A lone arginine stands out on a helical face dotted with glutamates and hydrophobic side chains. That face belongs to a probable 3-hydroxyisobutyrate dehydrogenase from Actinomycetes, and the binder designed against it is an antibody Fv.

The target sequence: MTGTGKSASDVVIVGAARTPFGKLLGAMGASITHCGPAGTGQAVKACNNMILAVHQIVLSEALVLGERLGLDPQAFFDVVSNATGNSWALSVNAPIPGLVKGSPANRDFEPGFAATLMLEDLGLAMEAAEQTDTDTVLGRIAANQYAKFVEGGNGGKGFSAIIDQVRHS

The starting design: VH: EVQLVESGGGLVQPGGSLRLSCAASGFTVSSYRMHWVRQAPGKGLEWVASIRPRVGTTYYADSVKGRFTISADTSKNTAYLQMNSLRAEDTAVYYCARDIYGFLRGFFAYWGQGTLVTVSS VL: DIQMTQSPSSLSASVGDRVTITCRASQSVVDFLAWYQQKPGKAPKLLIYSADSLQSGVPSRFSGSRSGTDFTLTISSLQPEDFATYYCQQSFYLPLTFGQGTKVEIK

Every structure and every effect on binding here comes from computation, not experiment. Residues are numbered sequentially along each chain, without an antibody numbering scheme. Binder residues are marked heavy or light, and unmarked ones belong to the target. Each round mutates the baseline, the best design so far.

## Round 1: A smaller side chain

What does heavy V to A at position 55 do? Computed binding goes down, and the baseline stays. The valine rests against target Q131, and alanine may be too short to reach it, though the variant cannot be placed reliably enough to tell.

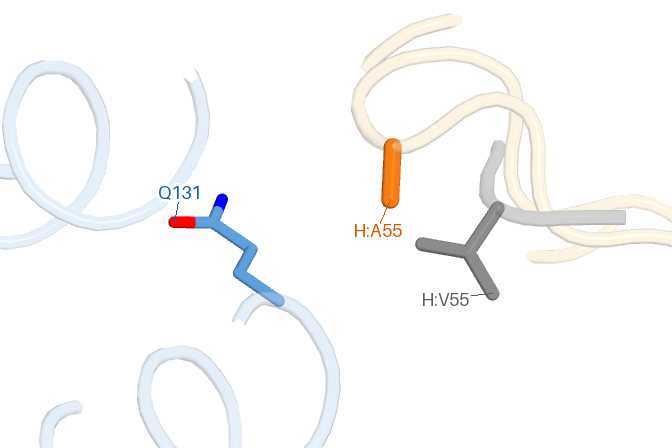
Heavy V to A at position 55 beside Q131, with the old side chain gray, the new one orange and the target blue. Each close-up shows one of several predicted models, with close polar atoms joined by dashes; some don't hold up in repeat predictions, and the text doesn't count them.

## Round 2: Two aliphatic replacements

How about heavy R to I at position 105 with light F to L at position 92? The pair underperforms badly in silico and is dropped. Heavy R105 sits near the like-charged target R140, while light F92 lies against V137 and I141 and makes a backbone hydrogen bond with R140. Losing that aromatic packing could outweigh any relief from repulsion, but the new pose is too uncertain to say.

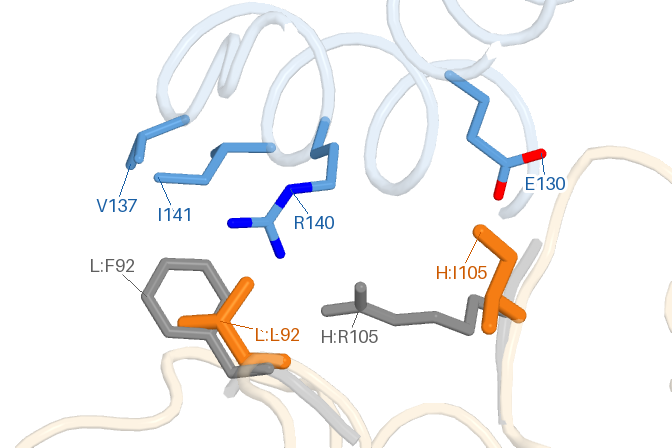
Light F to L at position 92 and heavy R to I at position 105, overlaid on the earlier pose near target E130, V137, R140 and I141.

## Round 3: Trimming two loops

What follows from heavy R to S at position 54 and F to A at position 103? Computed binding holds about level, so the baseline stands. Serine turns a salt bridge with E127 into a hydrogen bond, and alanine only grazes the patch where phenylalanine met L119, G123 and A147. The binder shifts, bringing heavy T57 against E130 and heavy L104 against A147, which may compensate.

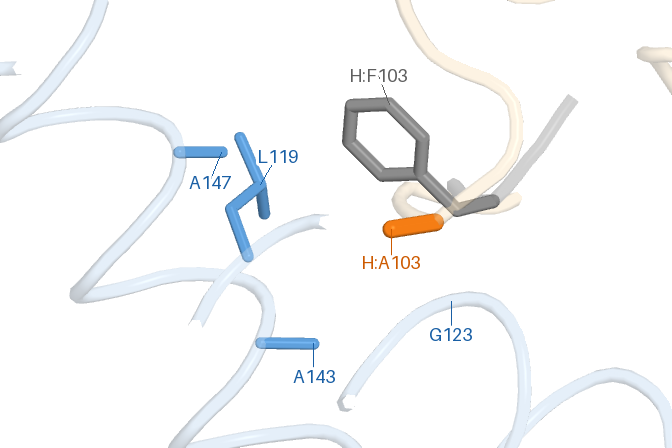
Heavy F to A at position 103, with target L119, G123, A143 and A147.

## Round 4: Adding a charge

How does heavy I to K at position 100 fare? It outperforms the baseline by a wide margin in silico and replaces it. Isoleucine has no lasting contact with the target, whereas lysine's long, positively charged side chain forms a salt bridge with E151. That pairing probably drives the gain, helped by new packing of heavy Y101 against A147 and heavy L104 against A143.

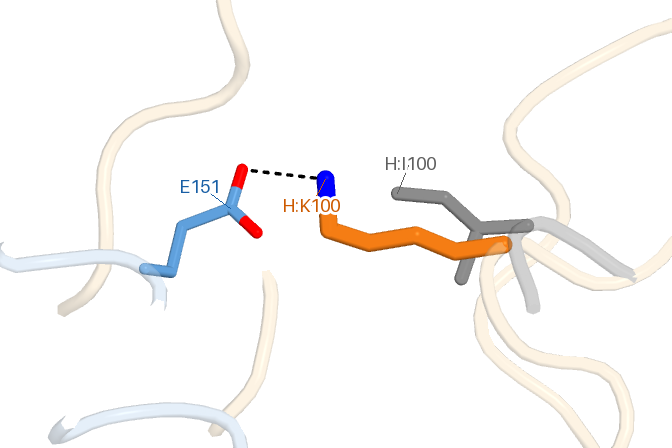
Heavy I to K at position 100, with target E151.

## Round 5: Around the edges

What about heavy M to I at position 34, G to S at position 102 and R to I at position 105? Computed binding goes up, and all three are kept. The pose moves, yet none of the new side chains steadily touches the target. Removing a positive charge near R140 is a plausible cause, though it is not isolated. The result also casts suspicion on the light-chain mutation in round 2.

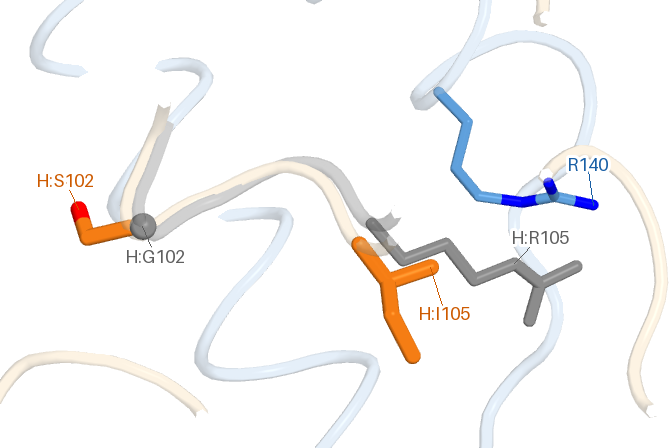
Heavy R to I at position 105 and G to S at position 102, with target R140.

## Round 6: Near N144

What comes of heavy L to R at position 104, heavy F to W at position 107 and light F to K at position 32? Computed binding drops sharply, and none is kept. In the baseline, heavy L104 contacts A143 and N144, heavy F107 brushes N144, and light F32 covers R140, I141 and N144. No dependable pose emerges, but replacing hydrophobic packing with positive charges near R140 is a likely problem.

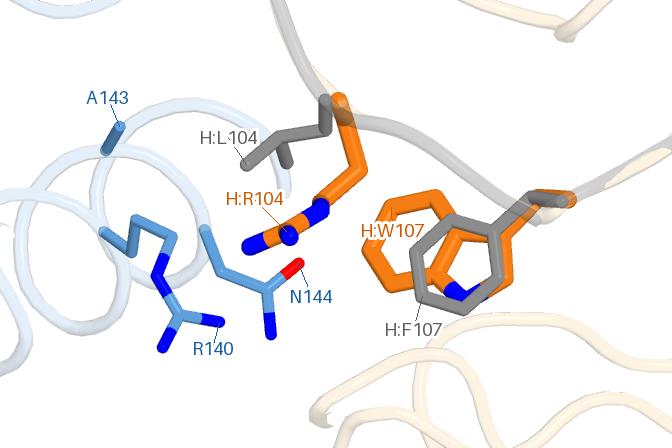
Heavy L to R at position 104 and F to W at position 107, overlaid on the earlier pose near target R140, A143 and N144.

## Round 7: An amide and a proline

Do heavy R to N at position 52, I to P at position 105 and F to M at position 108 change the picture? The variant roughly ties in silico, leaving the baseline in place. Asparagine gives up arginine's salt bridges with E127 and E130 but hydrogen-bonds to E130; the other two positions still lack steady contacts. As the binder moves, heavy T57 gains a hydrogen bond to E130, perhaps offsetting lost hydrogen bonds to E151 and lost packing against V137.

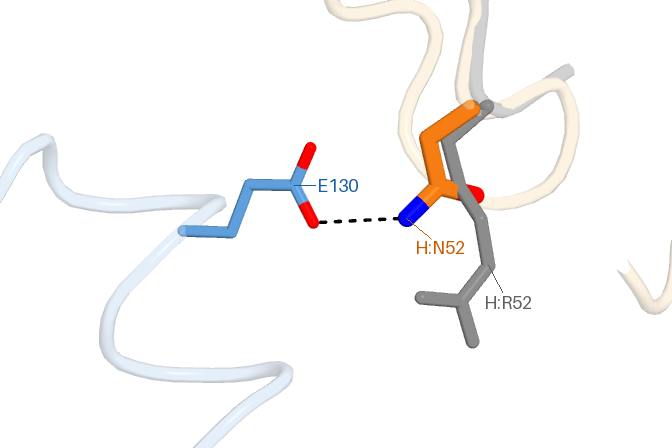
Heavy R to N at position 52 near target E130, with the old binder overlaid on the new pose.

## Round 8: A leucine and two tyrosines

What happens with heavy R to L at position 52, V to Y at position 55 and F to Y at position 103? This set underperforms heavily in silico and is discarded. In the shifted pose, leucine touches E130 but cannot form salt bridges, and heavy Y55 keeps the Q131 contact. Heavy Y103 retains L119 and G123 but loses M126 and A147. A nonpolar residue beside glutamates and a hydroxyl in a hydrophobic patch are both suspects.

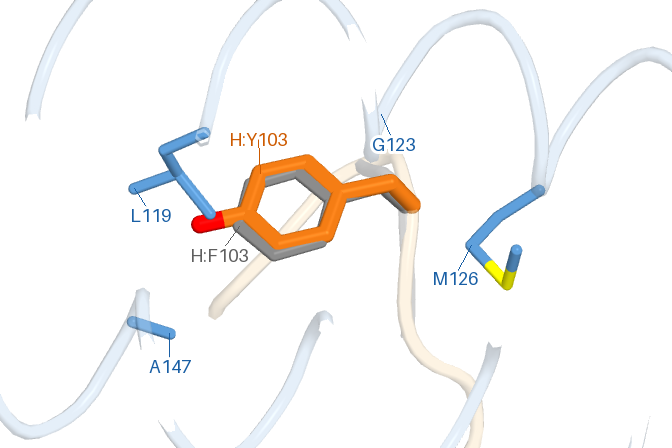
Heavy F to Y at position 103, superimposed near target L119, G123, M126 and A147.

## Round 9: Bringing in glycine

And if heavy R to L at position 52 and F to Y at position 103 come with heavy L to G at position 104? Computed binding again falls far below the baseline. Leucine only skims E127 and E130, and glycine abandons A143 and N144, although tyrosine now keeps A147. The binder shifts and picks up other contacts, but light D31 and light S50 let go of K148. The mutations shared with round 8 look costly, though neither is tested alone.

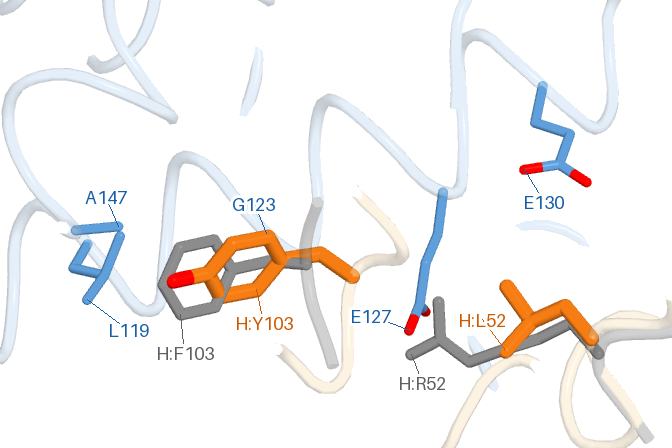
Heavy F to Y at position 103 and R to L at position 52, superimposed near target L119, G123, E127, E130 and A147.

## Round 10: Two basic residues

Where do heavy T to K at position 57 and Y to R at position 59 lead? Computed binding hardly moves, and neither is adopted. Lysine keeps threonine's contact with E130, adds Q131 and forms a salt bridge with D133. Arginine loses tyrosine's hydrogen bond to E130, and in the shifted pose light Y49 loses its own to E151. The gains and losses appear to cancel.

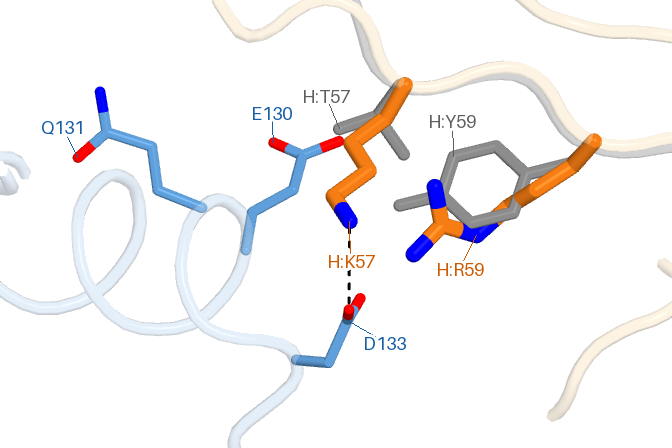
Heavy T to K at position 57 and Y to R at position 59, superimposed near target E130, Q131 and D133.

## Round 11: An aromatic on each chain

What is the effect of heavy Y to H at position 59 plus light F to V at position 32? Computed binding goes down steeply, so the baseline remains. Histidine loses the hydrogen bond to E130. Valine still meets N144 but, unlike the broad phenyl ring, misses R140 and I141. The pose shifts, and light D31 and light S50 lose their hydrogen bonds to N144, suggesting that the ring may also help position its neighbors.

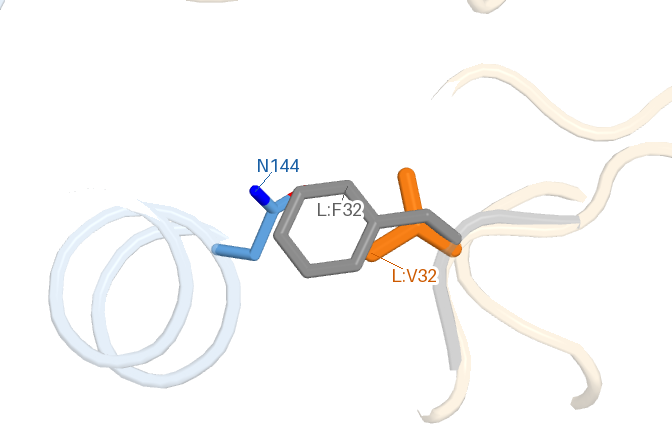
Light F to V at position 32, superimposed near target N144.

## Round 12: Adjacent positions

How do heavy R to H at position 52 and P to L at position 53 perform? Together they outperform the baseline in silico and are carried forward. Histidine only grazes E127 and E130, and position 53 makes no steady contact either way, so direct contacts do not explain the gain.

The loop may settle differently: heavy V55 now packs against E130, and heavy T57 hydrogen-bonds to it. Heavy S102 also gains a hydrogen bond to E127. These additions may outweigh lost hydrogen bonds to E151 and light F92's lost contact with I141.

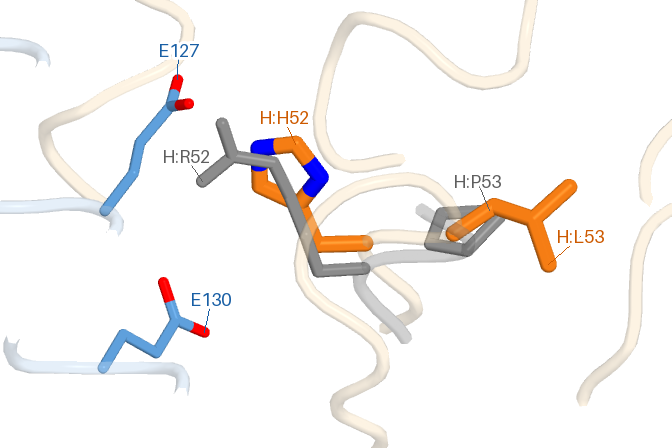
Heavy R to H at position 52 and P to L at position 53, with target E127 and E130.

## Round 13: Three phenylalanines

What about heavy F to K at position 103, with light F to N at position 32 and light F to Y at position 92? The trio underperforms severely in silico and is set aside. Heavy F103 normally covers L119, G123, A143 and A147, while the light-chain rings span V137, R140, I141 and N144. More polar replacements probably disrupt this packing, but the variant's pose is unreliable.

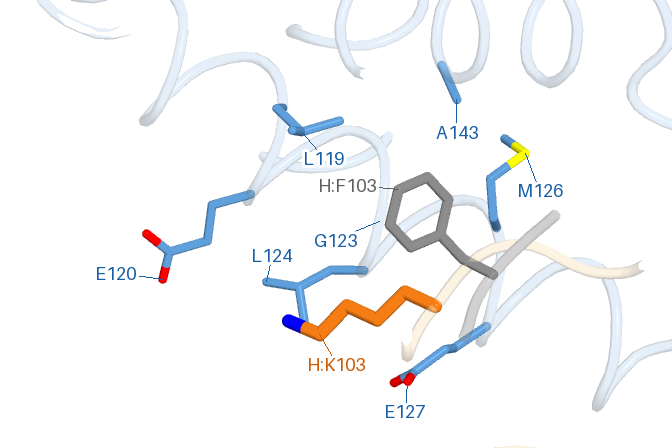
Heavy F to K at position 103, with target residues including L119, G123, M126 and A143.

## Round 14: Arginine, threonine and tryptophan

What results from heavy Y to R at position 101, heavy L to T at position 104 and light S to W at position 50? Computed binding goes far down, and the baseline holds. Arginine trades packing against A147 for a salt bridge with E151, and tryptophan keeps serine's contacts while adding packing against N144 and A147. Threonine, however, loses A143 and N144, and heavy S102 loses its bond to E127. Every variant replacing heavy L104 does poorly, which hints that it matters, though it never changes alone.

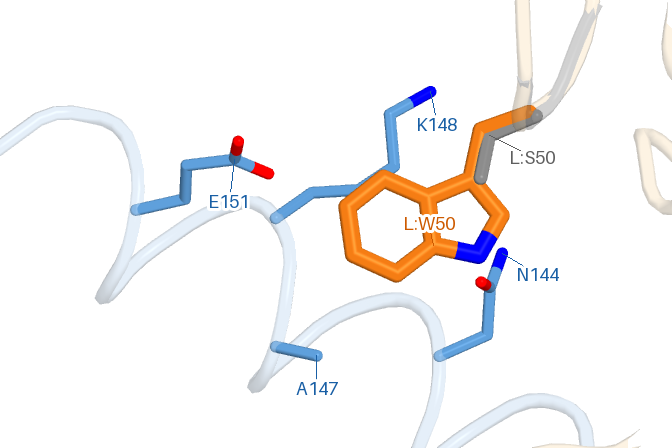
Light S to W at position 50, superimposed near target N144, A147, K148 and E151.

## What the predictions favor

The best design comes from round 12 and far outperforms the start in silico. It carries heavy I34, H52, L53, K100, S102 and I105, with the light chain unchanged.

Its sequence: VH: EVQLVESGGGLVQPGGSLRLSCAASGFTVSSYRIHWVRQAPGKGLEWVASIHLRVGTTYYADSVKGRFTISADTSKNTAYLQMNSLRAEDTAVYYCARDKYSFLIGFFAYWGQGTLVTVSS VL: DIQMTQSPSSLSASVGDRVTITCRASQSVVDFLAWYQQKPGKAPKLLIYSADSLQSGVPSRFSGSRSGTDFTLTISSLQPEDFATYYCQQSFYLPLTFGQGTKVEIK

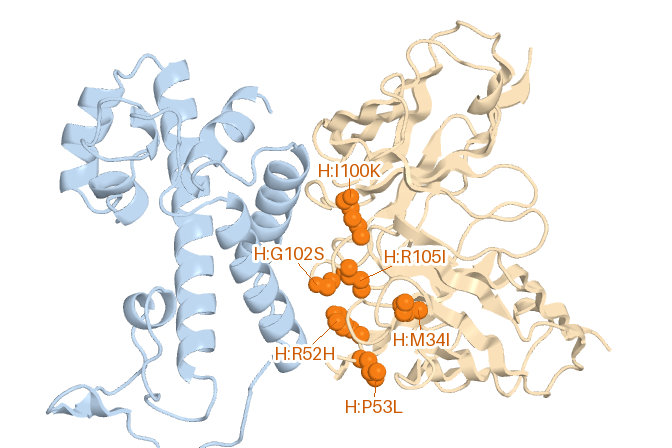
The final complex, with the target pale blue, the binder pale orange and side chains that differ from the start as orange spheres.

The clearest predicted preference is for lysine at heavy position 100, opposite target E151. Complementary charges also pair heavy R33 with E130, heavy R54 with E127, and light D31 and D52 with K148. Hydroxyls at heavy positions 57, 59 and 102 supply hydrogen bonds to the glutamates. Heavy position 52 accepts arginine, asparagine or histidine, while both leucine variants fare poorly.

For packing, the predictions favor valine at heavy 55, leucine at heavy 104, and phenylalanines at light 32 and 92. Heavy F103 covers the L119 patch, although alanine is tolerated there in one combination. Most of this evidence comes from grouped mutations, but it argues against positive charge near R140, polar side chains at heavy 103, and giving up the hydrophobic contacts around I141, A143 and N144.